Changing a minibinder against PaaX, swap by swap

The target is PaaX, the phenylacetic acid degradation operon negative regulatory protein from Gammaproteobacteria.

Target sequence: MSALSSVNDLLQQFCRRKPMRGGSLIVTLFGDSISQHGNQVWLGDVIRVLEPFGLNQRLVRTSVYRLIQEGWLQAEQVGRRSYYRFSDFGLRHYQRAARRIYGLQSETWDNQWTLVMPAQLADEQREALRKELLWLGYGALVPGVLAYPRGEHEALAETLGELGVADKVIVMRACTDEICVAGTVRRQAYNCWRLNELEARYRDFLNQFRPLLESLATAPLADEQCFQLRTLLIHEYRRILLKDTELPVELLPEDWAGAAAQGLTAELYRLVHRGALNFIERELQHVGGTLPPPQQEYFDRFGGLG

Starting binder: MIIYVLAKYSEDPEAMEAEVKRLVKRELEEDGIDLGDGSLPVKVYDAETGEEIATYLAWYDDNGEVVVSRV

Predicted starting complex, target first:
């Protein structure tokens, strides 16, 4: 089986996904590619390069419209052509995700926890607090204790204020005492942050993409397929990262699938990035012609692309 | 730019789309508007009640024909 067949299989699997989330893929296209190459692209090229991913023209146009309404993209009409770019908002929001997508692991955990305990809450208020804090990445470490393995002062204070419960909860900063039996907190974290579900997502990702390493060793991809693989790789990885609460490595199990997924992503990206750049700079246009080479920041991805 | 149309409401999405397309084609012709390769929002109001029904997006397909899609 050639590398060409493997990329086509990935694209066909992606096309069968329902419902098709066009806006998210478009954000990936702009963040991974367009923004690094002058941050402007012709609509016709967007439609053309997204068609193999299963996005028809109708879905591309309606998704771009919604992204503009949400403040992600900006449009410019020049003559009969429409050009699109990330807004300043889109650039900043993607950059926050980009640190996780393209960066090395964060290593410095201060060994501290934020604990939130309801004190004098009615059942309805307690449930509302629980839902909001779980959304913020807290875990129900034990009954009655919501825990976060870092401090986050403004988000917590604001949430307690919005719920009207700031005077009815106890908030403490804590660290694990040496008396604690090794592994006890890790086992609780695994369950309360539902790491089994997150790990299954990473393992599915690994099963989907790891075979391509072998295929690429025997048959290099055409430039367009390098672009397609790079785009789909980043899109699928970003989707998992959005559900990953980023627990400190000290709380993760040994052989954590997320670490393997990061390594695979970096390796595949390096293997295909030159072909993807060639495709982008040859085939995509802005108002002034073909897209320029990427800015220096691009080459810092994954610790260096060379 | 936004196009505003008063349309006869239909619960059938295909009938509603066809009505909006017809009205948009008329507006583009009457006002001499050329969409180029772009997309133009269309605000659709109920001809009986005056209430806003939906927003559609209009563009030219590959044959130059007007198409619309609800957003």
């Amino acid at each position: 089986m050639s590398a060409l067949s493997s990329v086509n299989d990935l694209l066909q699997q992606f096309c069968r996904r329902k419902p098709m989330r066009g806006g998210s893929l478009i954000v990936t296209l702009f963040g991974d590619s367009i923004s690094q190459h002058g941050n402007q692209v012709w609509l016709g090229d967007v439609i053309r390069v997204l068609e193999p991913f299963g996005l028809n023209q109708r879905l591309v146009r309606t998704s771009v419209y919604r992204l503009i309404q949400e403040g992600w993209l900006q449009a410019e009409q020049v003559g009969r052509r429409s050009y699109y770019r990330f807004s300043d908002f889109g650039l900043r929001h993607y950059q926050r995700a980009a640190r996780r997508i393209y960066g090395l692991q964060s290593e410095t955990w201060d060994n501290q926890w934020t604990l939130v305990m309801p004190a004098q809450l009615a059942d309805e208020q307690r449930e509302a607090l629980r839902k909001e804090l779980l959304w913020l990445g807290y875990g129900a470490l034990v009954p009655g204790v919501l825990a976060y393995p870092r401090g986050e002062h403004e988000a917590l204070a604001e949430t307690l204020g919005e719920l009207g419960v700031a005077d009815k909860v106890i908030v403490m900063r804590a660290c694990t005492d040496e008396i604690c039996v090794a592994g006890t907190v890790r086992r609780q974290a695994y369950n309360c942050w539902r790491l089994n579900e997150l790990e299954a997502r990473y393992r599915d990702f690994l099963n989907q993409f790891r075979p391509l390493l072998e295929s690429l060793a025997t048959a290099p991809l055409a430039d367009e397929q390098c672009f397609q693989l790079r785009t789909l790789l980043i899109h699928e990885y970003r989707r998992i990262l959005l559900k990953d609460t980023e627990l400190p490595v000290e709380l993760l199990p040994e052989d954590w699938a997320g670490a393997a997924a990061q390594g695979l992503t970096a390796e595949l990206y390096r293997l295909v990035h030159r072909g993807a750049l060639n495709f982008i700079e040859r085939e995509l246009q802005h108002v002034g012609g073909t897209l320029p080479p990427p800015q220096q920041e691009y080459f810092d991805r994954f610790g260096g692309l060379g | 730019m936004i196009i505003y149309v008063l349309a006869k409401y239909s619960e059938d999405p295909e009938a509603m789309e066809a009505e909006v397309k017809r009205l948009v084609k008329r507006e583009l012709e009457e006002d001499g508007i050329d969409l180029g390769d772009g997309s133009l929002p269309v605000k659709v109001y109920d001809a009986e009640t005056g209430e806003e029904i939906a927003t559609y997006l209009a563009w030219y397909d590959d044959n130059g024909e007007v198409v619309v899609s609800r957003v």

All structures and binding changes here are computed predictions, not measurements.

Round 1 checks Leu57→Arg, and predicted affinity is sharply down. Leu57, on the binder's third strand, rests against Arg61, Thr62 and Tyr65 of a target helix. With arginine there, the binder has no reliable placement. The swap probably replaces a snug nonpolar contact with a positive charge beside the target's own arginine. The starting design remains the running best.

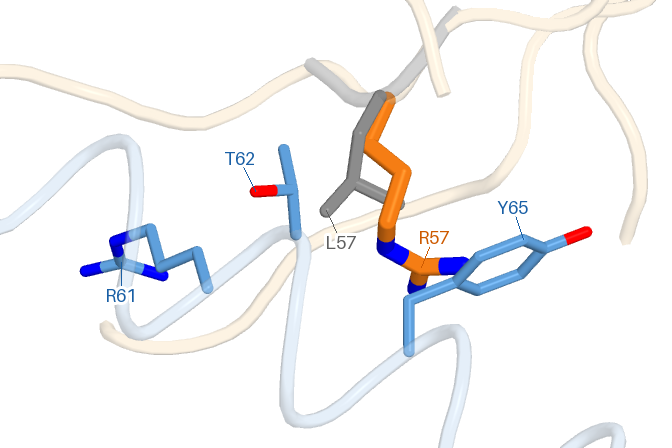
Leu57→Arg overlaid on the earlier pose near target Arg61, Thr62 and Tyr65, with the old side chain gray, the new one orange and target residues blue. Throughout, dashed lines are the polar contacts of just the one model drawn; the text counts only contacts that most of the models share.

When you put Ile53→Leu/Ser69→Ala into the binder in round 2, predicted affinity holds about level. Position 53, on the third strand, has no lasting target contact with either side chain. On the fourth strand, Ala69 gives up serine's hydrogen bond to target Arg58 but still lies against that residue, suggesting the bond is dispensable. The pair is not kept.

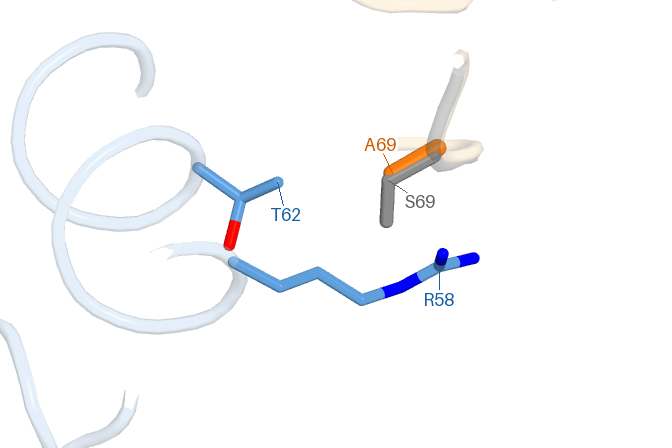
Ser69→Ala with target Arg58 and Thr62.

In round 3, the predicted binding call for Asp37→Glu is a loss. From a binder loop, Asp37 hydrogen-bonds to target Trp42 and to both the side chain and backbone of Ser82, while its own backbone bonds to Arg61 and Arg80. Glutamate keeps most of this and adds a salt bridge to Arg81, but loses Ser82. One extra carbon seems to spoil a close fit that the new charge pair cannot make up for. Asp37 stays.

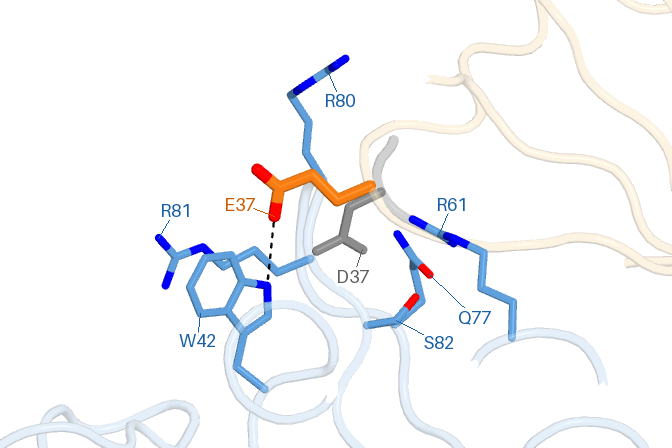
Asp37→Glu with target Trp42, Arg61, Arg80, Arg81 and Ser82.

Next to the running best, round 4's Gly36→Glu/Ser39→Val variant is predicted to bind far worse. In the same binder loop, Gly36 only grazes target Gln77 and Arg80, and Ser39 hydrogen-bonds to Arg61. The variant finds no convincing position on the target. Valine's side chain cannot hydrogen-bond, and replacing glycine restricts the backbone, so either swap could be responsible. Both are dropped.

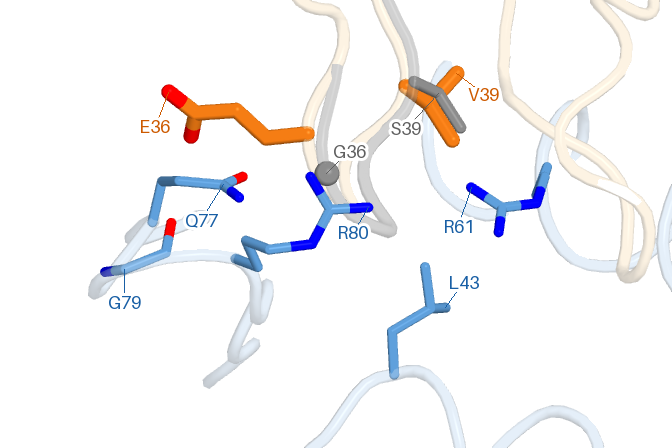
Gly36→Glu/Ser39→Val overlaid on the earlier pose near target Arg61, Gln77 and Arg80.

Round 5 checks Ser39→Asn/Ser69→Ala, and predicted affinity is up. Asn39 keeps a hydrogen bond to target Arg61, adds one to its backbone and nestles against it, as suits a longer side chain that can both donate and accept. Nearby, the backbone of binder Leu35 gains a bond to target Gln77. Ala69 again touches Arg58 without bonding to it. The new contacts point toward Asn39, but neither swap is tested alone. This variant becomes the running best.

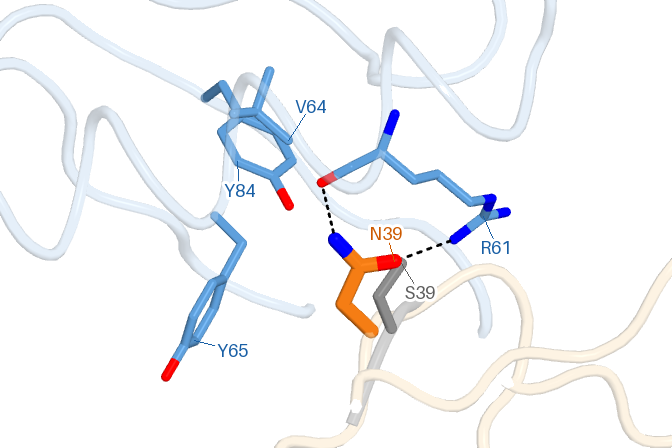
Ser39→Asn with target Arg61, Val64, Tyr65 and Tyr84.

When you put Gly36→Gln/Trp59→Asn into the binder in round 6, predicted affinity falls steeply. Trp59, on the third strand, lays its broad ring against target Arg58 and Arg61, a common way to hold arginines. Asparagine offers much less surface, and the loop glycine is replaced as well. No dependable complex emerges, and the two effects cannot be separated. Neither swap is kept.

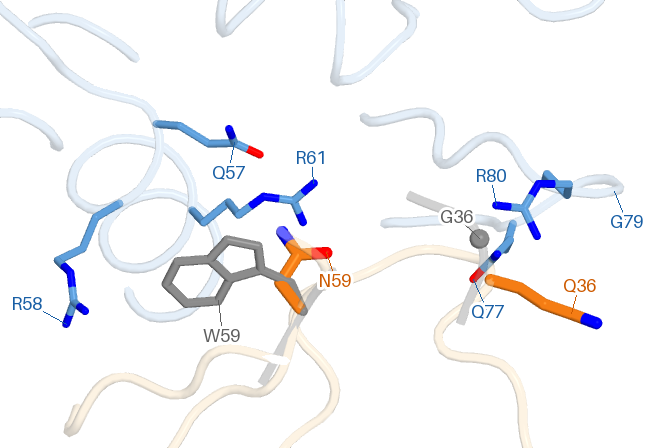
Gly36→Gln/Trp59→Asn overlaid on the earlier pose near target Arg58, Arg61, Gln77 and Arg80.

The predicted call for Ala69→Lys in round 7 is a large loss. Binder Ala69 sits directly against target Arg58, and with lysine the binder's placement becomes uncertain. Both serine and alanine fit here, so the likely trouble is lysine's length, its positive charge next to an arginine, or both. Ala69 stays.

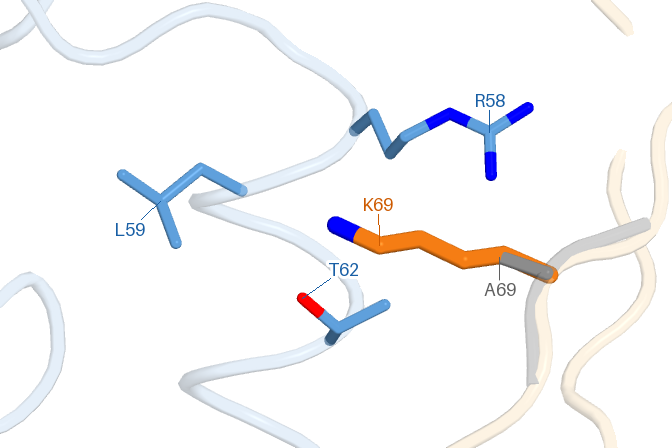
Ala69→Lys overlaid on the earlier pose near target Arg58, Leu59 and Thr62.

Compared with the running best, round 8's Trp59→Phe variant is expected to bind worse. Phenylalanine still meets target Arg58 and Arg61 and also touches Gln57. Elsewhere, however, binder Leu35 loses its bond to Gln77, Leu57 comes away from Arg61, and Val71 leaves Thr62. The larger tryptophan ring appears to help seat the whole binder, and it is retained.

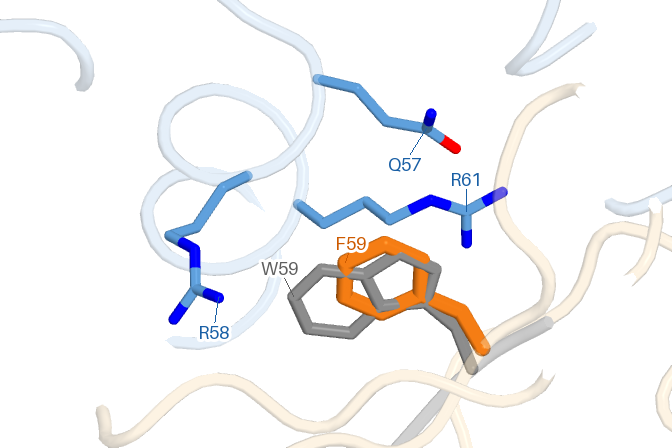
Trp59→Phe with target Gln57, Arg58 and Arg61.

Round 9 checks Lys21→Ala, and predicted affinity is up. Position 21 is on the binder's first helix and has no persistent target contact before or after, so the contacts do not explain the gain. Alanine favors helices, and shedding a positive charge might suit an arginine-rich site, but these are guesses. Ala21 joins the running best.

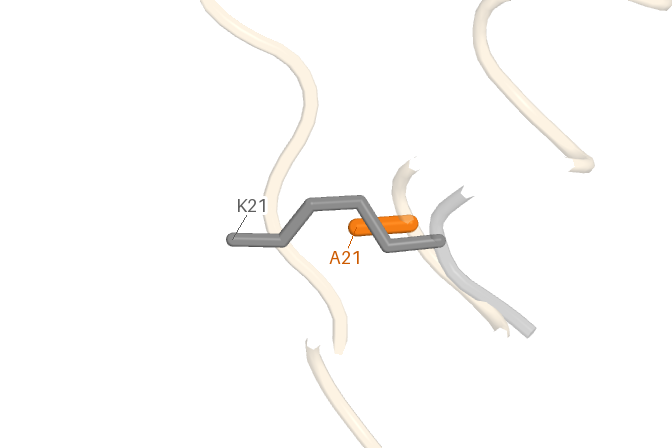
Lys21→Ala, with no target residue near enough to draw.

When you put Glu17→Thr into the binder in round 10, predicted affinity falls. Glu17 reaches from the first helix to form a salt bridge with target Arg58, whereas the short, neutral threonine makes no stable contact. The backbone of binder Val68 also loses its bond to Arg58, though that of Gly38 gains one to Arg61. Glutamate may hold Arg58 in position for its other partners. Glu17 stays.

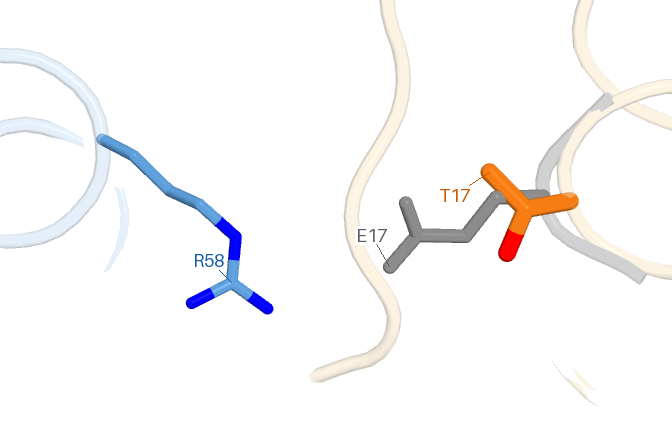
Glu17→Thr with target Arg58.

In round 11, the predicted call for Asn63→Ser is essentially no change. This binder loop position does not consistently touch the target with either residue, so an exchange of small polar side chains plausibly matters little. The running best is unchanged.

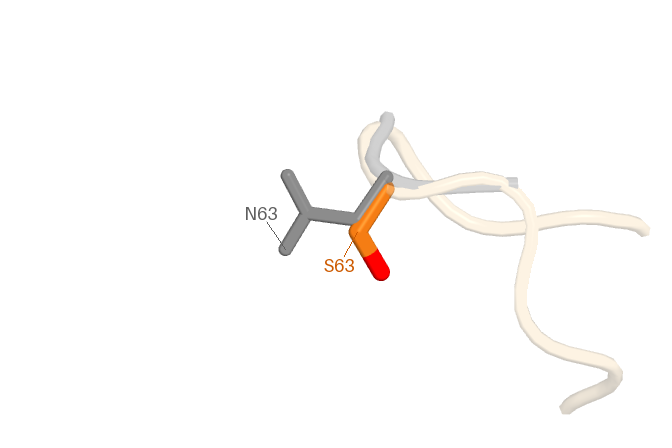
Asn63→Ser, with no target residue near enough to draw.

Next to the running best, round 12's Asp37→Glu/Val71→Ala variant is predicted to bind much worse. This time Glu37 keeps the bond to the backbone of target Ser82, but again lacks the one to its side chain. At the binder's C-terminus, valine touches target Thr62 and Tyr65, while alanine reaches only Tyr65. Glu37 alone was a loss in round 3, and thinner packing may add to it, though Ala71 is not tested separately. Both swaps are discarded.

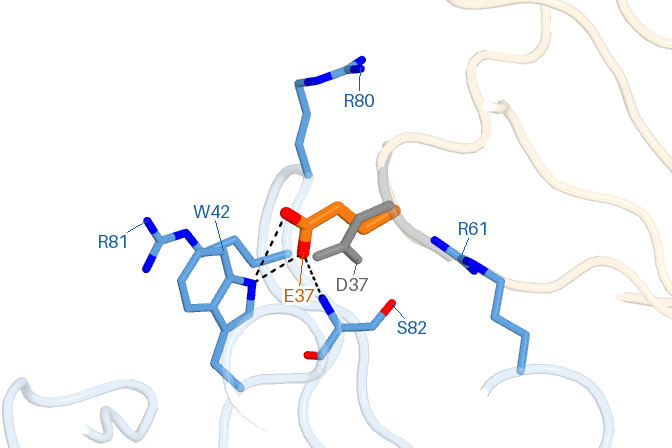
Asp37→Glu with target Trp42, Arg61, Arg80, Arg81 and Ser82.

Round 13 checks Leu57→Tyr, and predicted affinity is far down. Tyrosine still leans on target Arg61 and Tyr65 but loses Thr62. Binder Asn39 also trades its bond to the Arg61 backbone for one to target Tyr84. Together with round 1, this suggests a spot shaped for a compact nonpolar side chain, where longer, more polar ones fit poorly. Leu57 stays.

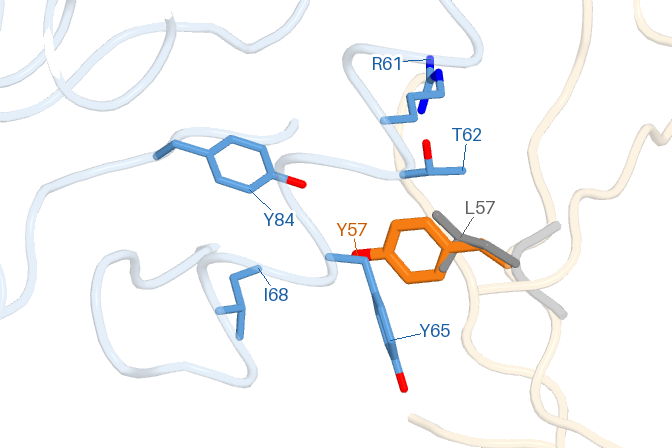
Leu57→Tyr with target Arg61, Thr62, Tyr65 and Tyr84.

When you put Glu27→Arg into the binder in round 14, predicted affinity rises. Neither side chain at this first-helix position keeps contact with the target, leaving the gain unexplained by the interface. This swap makes the binder more positive while Lys21→Ala made it less so, which argues against a simple rule about net charge. Arg27 is carried forward.

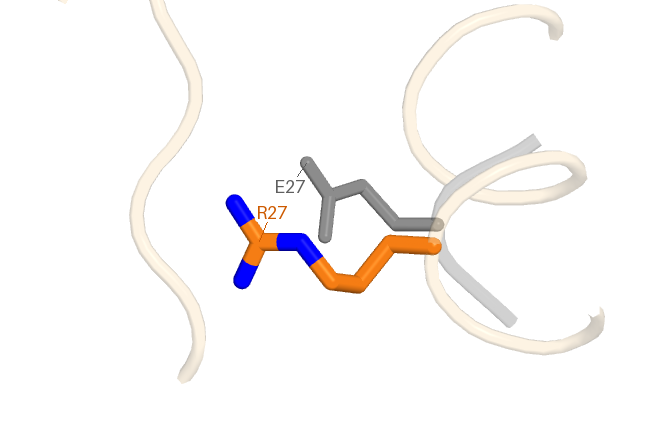
Glu27→Arg, with no target residue near enough to draw.

The predicted call for Gly36→Glu in round 15 is a large loss. Glutamate presses against target Arg80, which glycine only brushed, but its neighbors in the binder loop let go. Asp34 loses its salt bridge to Arg80, Leu35 its backbone bond to Gln77, and Asp37 its backbone pairing with Arg80. Glycine probably permits a loop shape that larger residues disrupt, consistent with rounds 4 and 6. Gly36 stays.

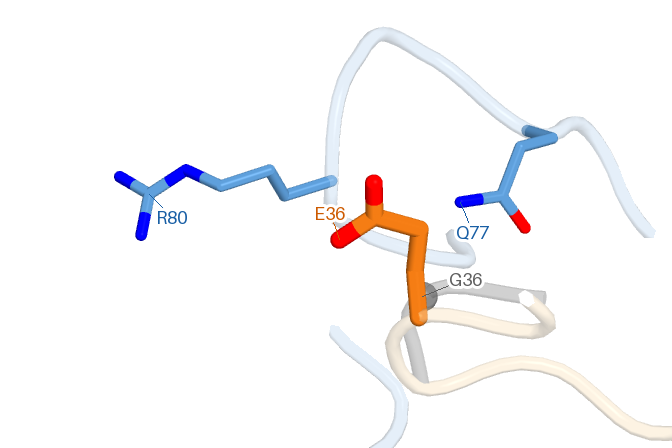
Gly36→Glu with target Gln77 and Arg80.

The best design overall comes from round 14 and carries Lys21→Ala/Glu27→Arg/Ser39→Asn/Ser69→Ala. It is predicted to bind far better than the start, with a confidently modelled interface.

Final binder: MIIYVLAKYSEDPEAMEAEVARLVKRRLEEDGIDLGDGNLPVKVYDAETGEEIATYLAWYDDNGEVVVARV

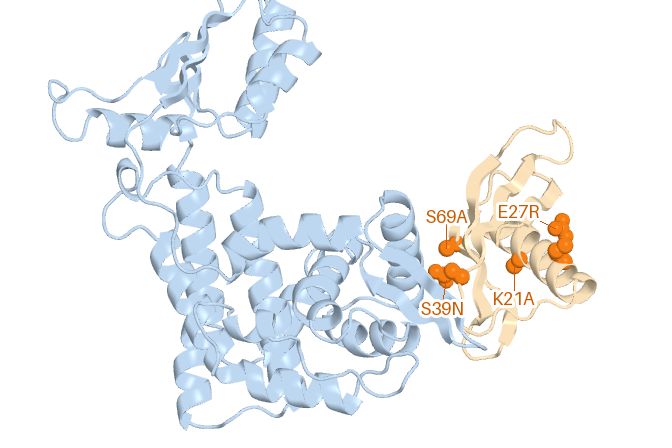
The final complex, with the target pale blue, the binder pale orange and the side chains that differ from the start as orange spheres.

Against the target helix bearing Arg58, Arg61, Thr62 and Tyr65, the predictions favor a close-fitting, largely nonpolar binder surface: leucine at 57, tryptophan at 59, a small residue at 69 and probably valine at 71. They also favor glutamate at binder position 17 to pair with target Arg58.

In the binder loop, the predictions favor glycine at 36, the short aspartate at 37 for target Trp42 and Ser82, and probably asparagine at 39 for target Arg61. Binder Asp34 pairs with target Arg80, though it is never varied. Away from the interface, binder Ala21 and Arg27 are favored for reasons the contacts do not reveal.

The predictions argue against long positive side chains at binder positions 57 and 69, tyrosine at 57, a smaller ring at 59, a longer acid at 37 and replacing the glycine at 36. Even on this arginine-rich site, an acid seems to help only where its length and the surrounding backbone fit.